# Reading a Helical Binder Against a STAS/SEC14 Domain

The surface we want to cover here poses a mixed chemical problem. Its middle is greasy, with leucines and a tryptophan exposed on neighboring helices, but charged side chains of both signs surround that patch. A binder has to bury oily surface without stranding a charge or a polar group. Our target is a STAS/SEC14 domain-containing protein from Motiliproteus, and the binder is a small three-helix protein.

Everything that follows is computed, not measured: a structure prediction model supplies the complexes, and each effect comes from comparing how it scores the interface before and after a change. Whether any of these designs binds in reality is unknown.

The target sequence: MDAIVAARIEISRRGEMLHALMTGRVCPTSIRLAFLDIASCCLEHNIGRLLLEDRSSFRGSAQLKPQDVFELSLCFSEWFRGRQVAYVCRETDFDLGLGVMTCKANGLNIECFGSYDQGLSWLLHAHSQPPLSELGPELLVDRQLVS

The starting binder, our first baseline: SKYEKLIKKLEKLIKKLDDILKKKGGKMSEEEKDYVESLKRIASNAIKHLKKTGDETFASEVIKTISEEMPEI

This is the structural model for those sequences.
Amino acid sequence: MDAIVAARIEISRRGEMLHALMTGRVCPTSIRLAFLDIASCCLEHNIGRLLLEDRSSFRGSAQLKPQDVFELSLCFSEWFRGRQVAYVCRETDFDLGLGVMTCKANGLNIECFGSYDQGLSWLLHAHSQPPLSELGPELLVDRQLVS
Amino acid sequence: SKYEKLIKKLEKLIKKLDDILKKKGGKMSEEEKDYVESLKRIASNAIKHLKKTGDETFASEVIKTISEEMPEI
């Protein structure tokens, strides 16, 4: 049996925003479950702004094919409909470019950024922001997905 | 109605996940237990969302995803 590839998800609330941090090794199933868990938290807490920080990586041949990226992006756009999403990822993640374009074509208010600060600034429309200690994070989820 | 069918499917999935925790919980790592609990939470929230909004798409995707995972647990 091949080693389990799993996303680790840390989801916290900062006022009117969710911050989702994804790390670890992913496959198509584990990243889909990660997105569903994030969407579930947005629904449960009625949060309209999401900073999704994707620091995960694909294990070798487990990478999503373009068709799979397209299909996942259609699902993503439905799950997060009505929300503003800042997708923070490494600049070298080519597959996410197709995903973000697909989500935008489906009407999702989403943008991709290379840094947390850029994504946060876009979400809050702030030109200066209070120290994060004033908005102290409320940890909601911290776990691994095993697939 | 279609809502009732989807809700019953989600409730059956939650019950199956509960049964897994009861039957195999002693053999499962903390990470594996957390995983099963997350699937239950996702299914429960899908029921709540479906009842509030009638959004069958999210409920159907949750059913599909959890059902595909169930054999792996």
């Amino acid at each position: 049996m091949d080693a389990i590839v799993a996303a680790r998800i840390e989801i916290s609330r900062r006022g009117e925003m969710l911050h989702a941090l994804m790390t670890g090794r992913v496959c198509p199933t584990s990243i889909r479950l990660a997105f569903l868990d994030i969407a579930s938290c947005c629904l449960e807490h009625n949060i309209g702004r999401l900073l999704l920080e994707d620091r995960s990586s694909f294990r070798g041949s487990a990478q999503l094919k373009p068709q799979d990226v397209f299909e996942l992006s259609l699902c993503f756009s439905e799950w997060f409909r009505g929300r503003q999403v800042a997708y923070v990822c490494r600049e070298t993640d080519f597959d996410l470019g197709l995903g973000v374009m697909t989500c935008k074509a489906n009407g999702l208010n989403i943008e991709c950024f290379g840094s947390y600060d850029q994504g946060l600034s876009w979400l809050l429309h702030a030109h200066s922001q209070p120290p994060l200690s004033e908005l102290g994070p409320e940890l909601l989820v911290d776990r691994q997905l095993v697939s | 109605s279609k809502y009732e069918k989807l809700i019953k499917k989600l409730e059956k999935l939650i019950k199956k996940l509960d049964d897994i925790l009861k039957k195999k919980g002693g053999k499962m790592s903390e990470e594996e237990k957390d995983y099963v609990e997350s699937l239950k939470r996702i299914a429960s929230n899908a029921i709540k969302h479906l009842k509030k909004t009638g959004d069958e798409t999210f409920a159907s995707e949750v059913i599909k995803t959890i059902s595909e995972e169930m054999p792996e647990i």

The binder's second and third helices face the target. On helix 2, Tyr35, Ser38, Arg41, Ile42, Asn45 and His49 make contact. On helix 3, Thr57, Phe58, Glu61, Lys64, Thr65 and Glu69 do.

## Design 1: Positions 41, 64 and 69

Provided serine replaces Arg41, asparagine replaces Lys64 and isoleucine replaces Glu69, the binder's hold on the target is predicted to loosen. The baseline stays as it is.

In the baseline, the binder's Arg41 forms a salt bridge with the target's Asp37, Lys64 sits near the like-charged Arg32, and Glu69 packs against Leu33. The model gives no trustworthy placement for the replacements, so we can't read their new contacts. One likely factor is that serine carries no charge to pair with Asp37, though three changes came together and the blame can't be divided.

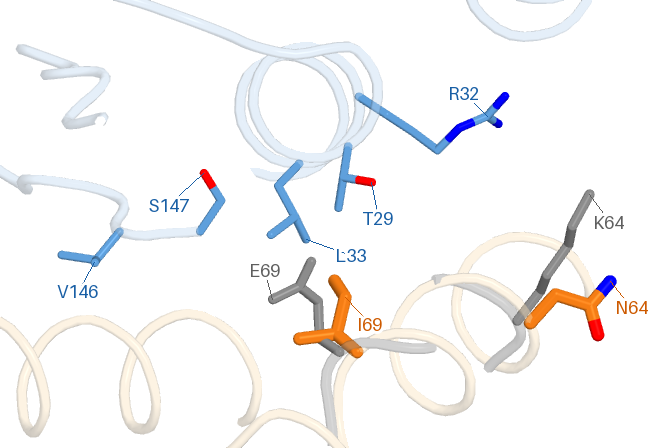
In this and the other close-ups, the old side chain is gray, the new one orange and the target blue; here, isoleucine in place of Glu69 and asparagine in place of Lys64, near the target's Arg32 and Leu33. In every panel, a dashed line is a polar contact in that particular model; the text follows the consensus of the predictions, so the two can differ.

## Design 2: Positions 38 and 65

Alanine in place of Ser38 and aspartate in place of Thr65, binding outlook: likely negative. We keep the same baseline.

Ser38, on helix 2, hydrogen-bonds to the target's Arg143. Thr65, on helix 3, hydrogen-bonds to Arg32 and packs on Leu33 and Leu36. Alanine can't make a side-chain hydrogen bond, which may be part of the cost. Aspartate is harder to judge: its negative charge ought to suit Arg32, yet the pose is too uncertain to show whether they meet.

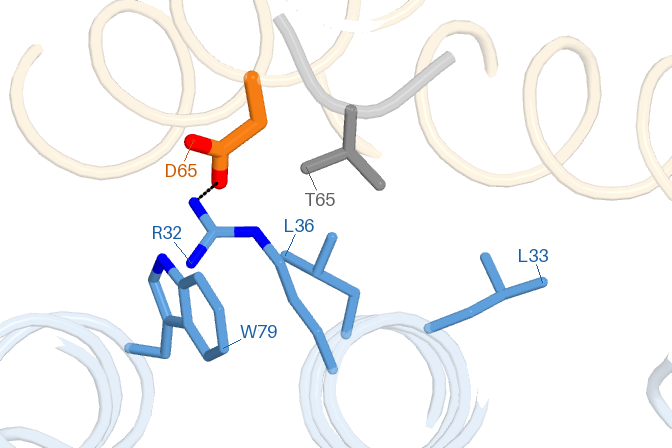
Aspartate in place of Thr65, with the target's Arg32, Leu33, Leu36 and Trp79.

## Design 3: Positions 35 and 45

With phenylalanine in place of Tyr35 and threonine in place of Asn45, binding to the target is presumably maintained. With no clear gain, the baseline is not replaced.

Tyr35 packs on the target's Leu33 and Val146 and hydrogen-bonds to the backbone of Val146. Phenylalanine keeps the packing and loses that bond. Asn45 hydrogen-bonds to Ser40 and Glu44; threonine keeps only the bond to Ser40 but packs on both residues. The retained packing plausibly explains why so little changes overall.

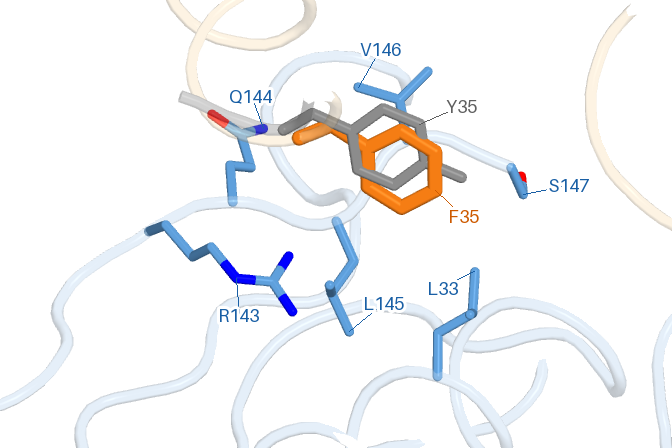
Phenylalanine in place of Tyr35, beside the target's Leu33, Leu145 and Val146.

## Design 4: Positions 35 and 41

Provided phenylalanine replaces Tyr35 and glutamine replaces Arg41, the binder's hold on the target is expected to loosen. The baseline carries on unchanged.

The tyrosine change is familiar from the previous design, where it came with a different partner and made little difference. That shifts suspicion toward Arg41, without proving it. Glutamine is polar but neutral, so it can't replace arginine's salt bridge with the target's Asp37. The predicted pose is too unsure to show what either new side chain touches.

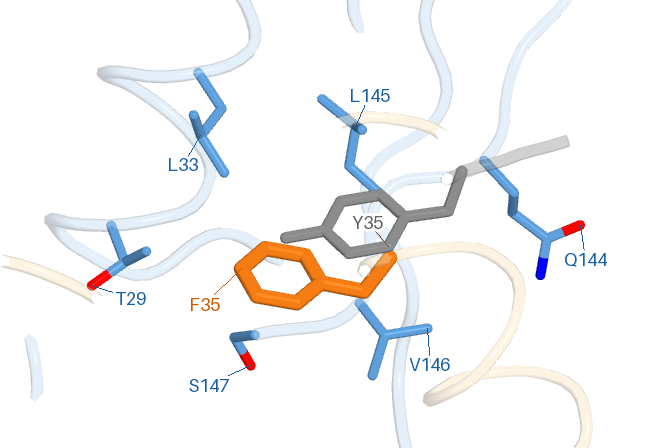
Phenylalanine in place of Tyr35, near the target's Thr29, Leu33 and Val146.

## Design 5: Positions 45 and 69

Glutamate in place of Asn45 and phenylalanine in place of Glu69, binding outlook: likely negative. The baseline stands.

Asn45 sits beside the target's Glu44 and hydrogen-bonds to it. Putting a glutamate there sets two negative charges near each other, a plausible source of repulsion. At the other end of the contact, Glu69 packs on Leu33, and phenylalanine swaps a charged chain for a bulky aromatic one. No reliable new contacts emerge, so the two effects can't be separated.

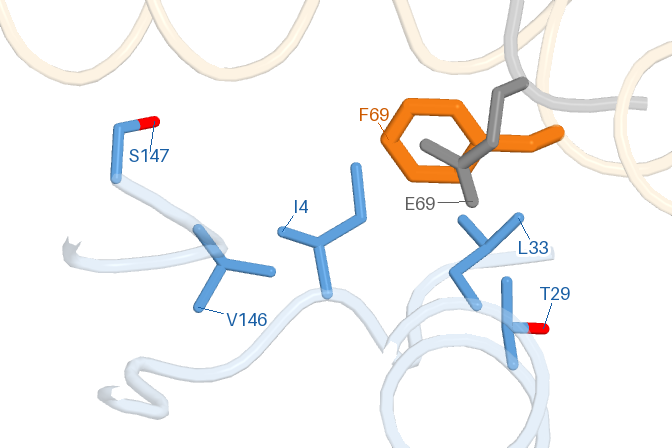
Phenylalanine in place of Glu69, with the target's Ile4, Thr29 and Leu33.

## Design 6: Positions 41, 42 and 69

With phenylalanine in place of Arg41, valine in place of Ile42 and aspartate in place of Glu69, binding to the target is presumably reduced. We go back to the same baseline.

Arg41 is again the residue that pairs with the target's Asp37, and phenylalanine has no charge with which to do so. Ile42 packs against that same aspartate, and valine is a slightly smaller version of it. Aspartate keeps the charge of Glu69 on a shorter chain. The loss of the Arg41 charge is the simplest suspect, but the three changes are not tested apart.

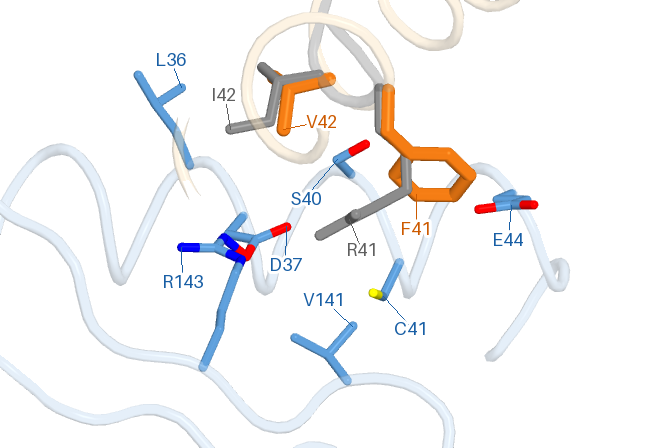
Phenylalanine in place of Arg41 and valine in place of Ile42, laid onto the earlier design's pose, near the target's Asp37, Glu44 and Arg143.

## Design 7: Positions 42 and 45

Provided tyrosine replaces Ile42 and histidine replaces Asn45, the binder's hold on the target is predicted to loosen. The baseline remains in force.

Both positions lie on the face of helix 2 that meets the target: Ile42 packs on Asp37, while Asn45 bonds to Ser40 and Glu44. Each replacement is a larger ring, and crowding is a reasonable guess. It is only a guess, because the model doesn't settle on a pose that would show a clash.

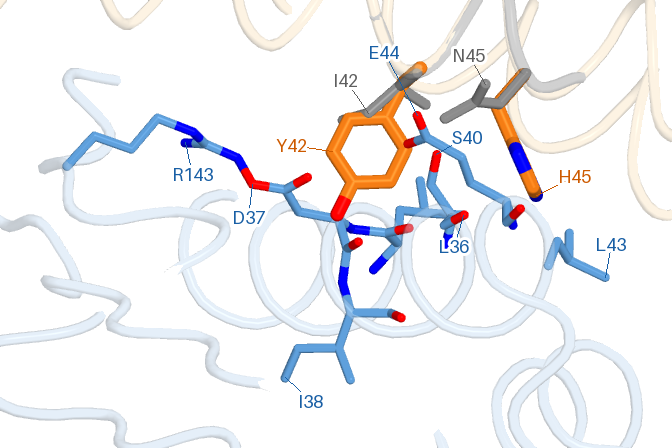
Tyrosine in place of Ile42 and histidine in place of Asn45, laid onto the earlier design's pose, near the target's Asp37, Ser40 and Glu44.

## Design 8: Positions 31, 64 and 68

Histidine in place of Glu31, glutamate in place of Lys64 and aspartate in place of Glu68, binding outlook: likely negative. The baseline is kept.

This one resists a tidy explanation. Glu31 only grazes the target's Gln144, and Glu68 has no lasting contact at all. Lys64 sits near Arg32, a like charge, so a glutamate there might have been expected to help. The contacts don't explain the result, and the new pose is too uncertain to fill the gap.

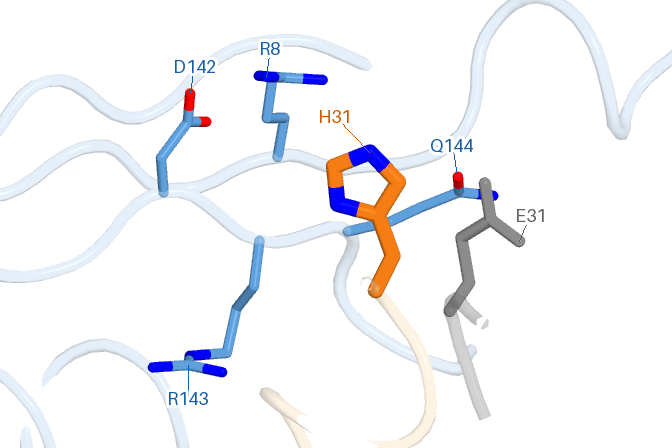
Histidine in place of Glu31, with the target's Arg8, Asp142, Arg143 and Gln144.

## Design 9: Positions 42 and 58

With asparagine in place of Ile42 and glutamine in place of Phe58, binding to the target is presumably reduced. The baseline is still the starting binder.

Phe58 lies at the greasy center, packing on the target's Leu36, Ala39, Leu43 and Trp79, while Ile42 packs on Asp37 nearby. Both changes replace an oily side chain with a polar amide. Such groups lose contact with water when buried, and the oily neighbors offer little in return, which probably contributes to the loss.

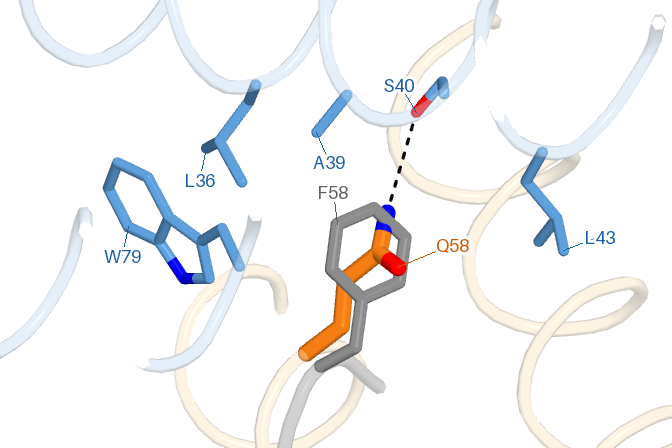
Glutamine in place of Phe58, among the target's Leu36, Ala39, Leu43 and Trp79.

## Design 10: Positions 34 and 45

Provided serine replaces Asp34 and isoleucine replaces Asn45, the binder's hold on the target is predicted to tighten. This design becomes the new baseline, and both changes are carried forward.

Asn45 gives up its hydrogen bonds to the target's Ser40 and Glu44, yet isoleucine packs on both. Burying a greasy side chain may simply cost less than burying a polar amide. Residue 34 touches Arg143 only lightly before and after. Elsewhere, the binder's Arg41 gains a salt bridge with Glu44. The two changes arrive together, so neither can claim the gain.

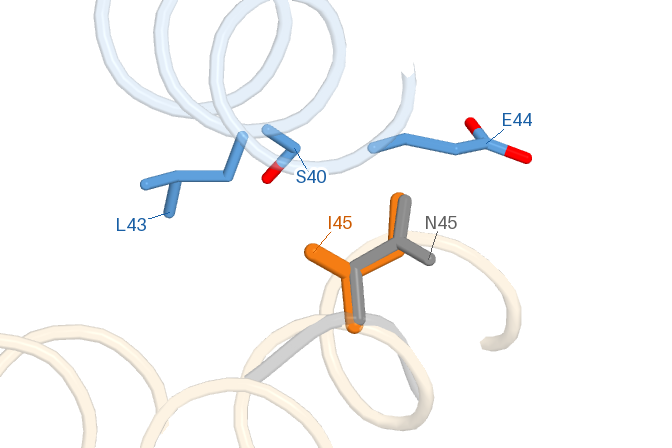
Isoleucine in place of Asn45, beside the target's Ser40, Leu43 and Glu44.

## Design 11: Positions 39 and 58

Isoleucine in place of Leu39 and tryptophan in place of Phe58, binding outlook: likely positive, and by a large margin. Both changes enter the baseline.

Phe58 packs on the target's Leu36, Leu43 and Trp79; tryptophan holds all three and adds Ala39. Ile39 now packs on Leu33, which Leu39 only brushed. The whole pose shifts as well: Glu61 trades its salt bridge with Arg32 for a hydrogen bond to Trp79, and Arg41 loses its link to Glu44. Tryptophan's larger aromatic surface plausibly suits this oily patch, but its share of the gain isn't isolated.

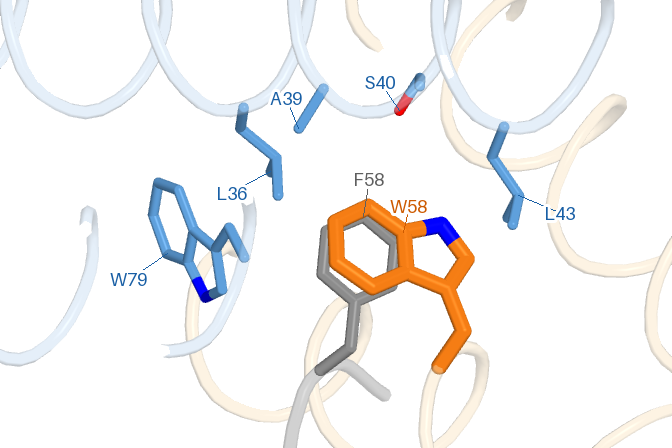
Tryptophan in place of Phe58, with the target's Leu36, Ala39, Leu43 and Trp79.

## Design 12: Positions 27, 37 and 61

With arginine in place of Lys27, arginine in place of Glu37 and leucine in place of Glu61, binding to the target is presumably maintained. The baseline does not move.

Positions 27 and 37 have no lasting contact with the target either way. Glu61 hydrogen-bonds to the target's Trp79 and packs on it; leucine loses the bond, keeps the packing and adds contact with Glu78. Extra greasy contact may roughly offset the lost bond, while small gains and losses elsewhere blur the picture.

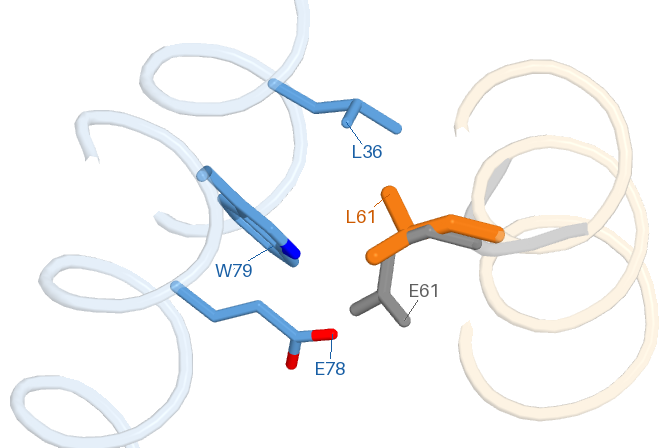
Leucine in place of Glu61, near the target's Leu36, Glu78 and Trp79.

## Design 13: Positions 34 and 69

Provided lysine replaces Ser34 and serine replaces Glu69, the binder's hold on the target is expected to loosen. The baseline stays put.

In the current pose, Glu69 forms a salt bridge with the target's Arg32, hydrogen-bonds to Thr29 and packs on both, as well as on Leu33. Serine keeps only the contact with Leu33. Losing a negative charge beside Arg32 is a likely cost. Lysine at 34 also loses the faint touch that serine had on Arg143 and Gln144, so it may share the blame.

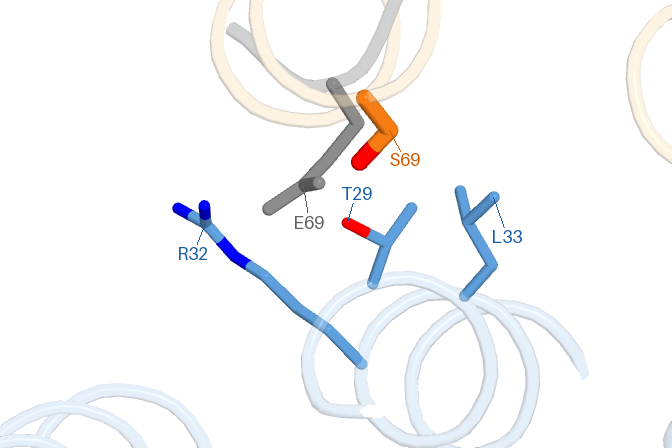
Serine in place of Glu69, beside the target's Thr29, Arg32 and Leu33.

## Design 14: Positions 17, 31 and 65

Alanine in place of Leu17, aspartate in place of Glu31 and glutamate in place of Thr65, binding outlook: likely positive. All three changes join the baseline.

Thr65 packs on the target's Arg32, Leu36 and Trp79. Glutamate keeps the last two and forms a salt bridge with Arg32, an attraction of opposite charges that may well help. Asp31 packs on Ala6, where Glu31 barely reached Ile4, and residue 17 stays clear of the target. Ser38 and Ile42 both gain packing on Leu33. The credit still belongs to the set.

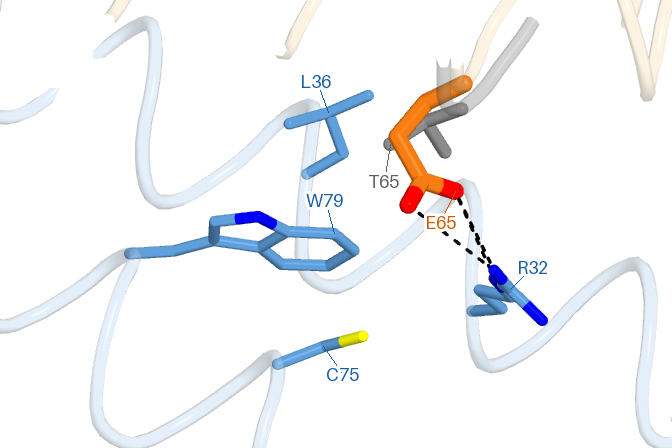
Glutamate in place of Thr65, with the target's Arg32, Leu36, Cys75 and Trp79.

## Design 15: Positions 37 and 57

With arginine in place of Glu37 and arginine in place of Thr57, binding to the target is presumably maintained. We hold the baseline.

Position 37 again has no lasting contact. Thr57 has none in this pose either, whereas arginine there forms a salt bridge with the target's Glu78. It also comes close to Arg81, which carries the same charge, so attraction and repulsion may largely cancel.

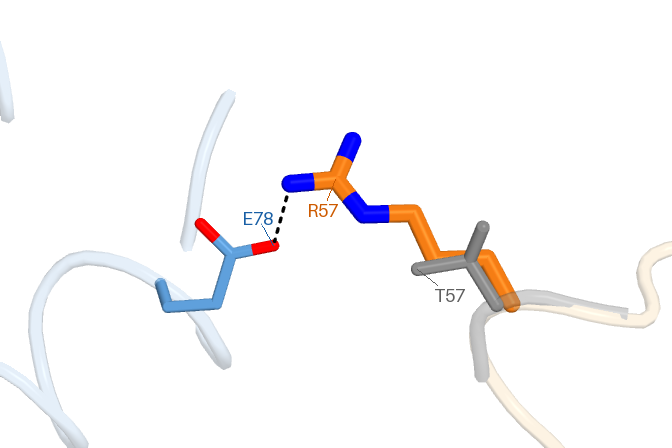
Arginine in place of Thr57, near the target's Glu78.

## Design 16: Positions 38 and 69

Provided alanine replaces Ser38 and phenylalanine replaces Glu69, the binder's hold on the target is predicted to hold steady. The baseline is not replaced.

Ser38 packs on the target's Leu33 and hydrogen-bonds to Asp37; alanine only skims that area. Glu69 by now barely reaches Thr29 and Arg32, while phenylalanine packs on both. The added packing may make up for the lost hydrogen bond.

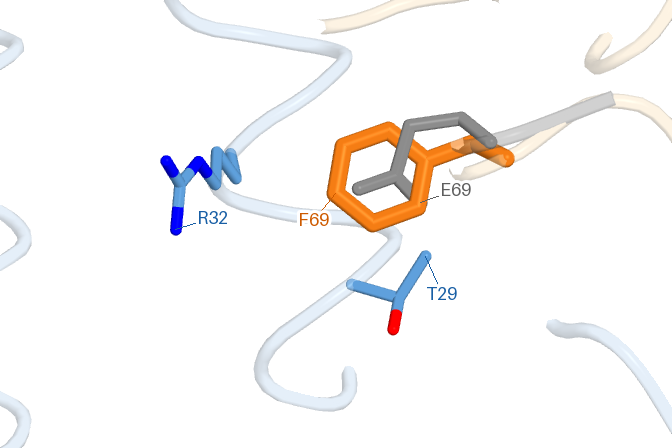
Phenylalanine in place of Glu69, beside the target's Thr29 and Arg32.

## What this target wants from a binder

The best design overall is the one that set the baseline at design 14, predicted to be far better than the start: SKYEKLIKKLEKLIKKADDILKKKGGKMSEDEKSYVESIKRIASIAIKHLKKTGDETWASEVIKEISEEMPEI

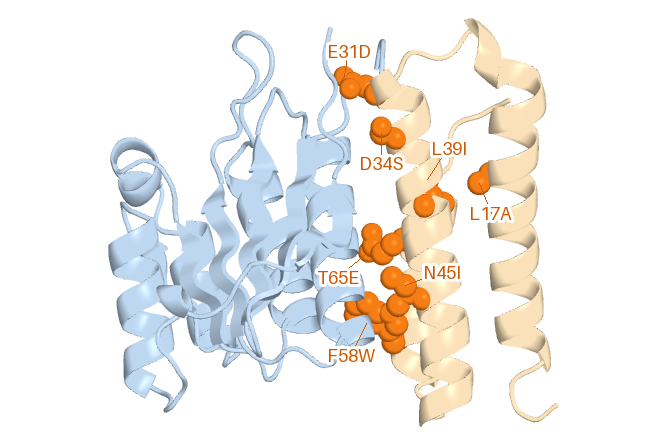
The whole final complex, with the target in pale blue, the binder in pale orange and the side chains that differ from the start as orange spheres.

The predictions favor a greasy core with well-placed charges around it. Position 58 sits at the center and favors a large aromatic side chain: tryptophan came with the biggest gain, while polar glutamine appeared in a losing pair. Around it, isoleucine at 39 and 42 packs on the target's Leu33, and isoleucine at 45 packs on Ser40 and Glu44. At 45, threonine was tolerated, while glutamate and histidine appeared only in weaker designs.

For charge, keep arginine at 41 facing the target's Asp37; serine, glutamine and phenylalanine there all came with losses, though never alone. Glutamate at 65 can pair with Arg32 while still packing on Leu36 and Trp79. The shorter aspartate fared poorly there, but in a different baseline and with another change beside it.

Some positions look forgiving. Phenylalanine at 35, leucine at 61 and arginine at 57 each appeared in a design that held level. Position 69 depends on its surroundings: replacing its glutamate came with losses until Glu65 was in place, after which phenylalanine was tolerated.

What to avoid, then, is a polar amide in the oily center, a negative charge beside Glu44, and the loss of Arg41's charge. Most changes were tested in company, so these are leanings to test one at a time, not rules.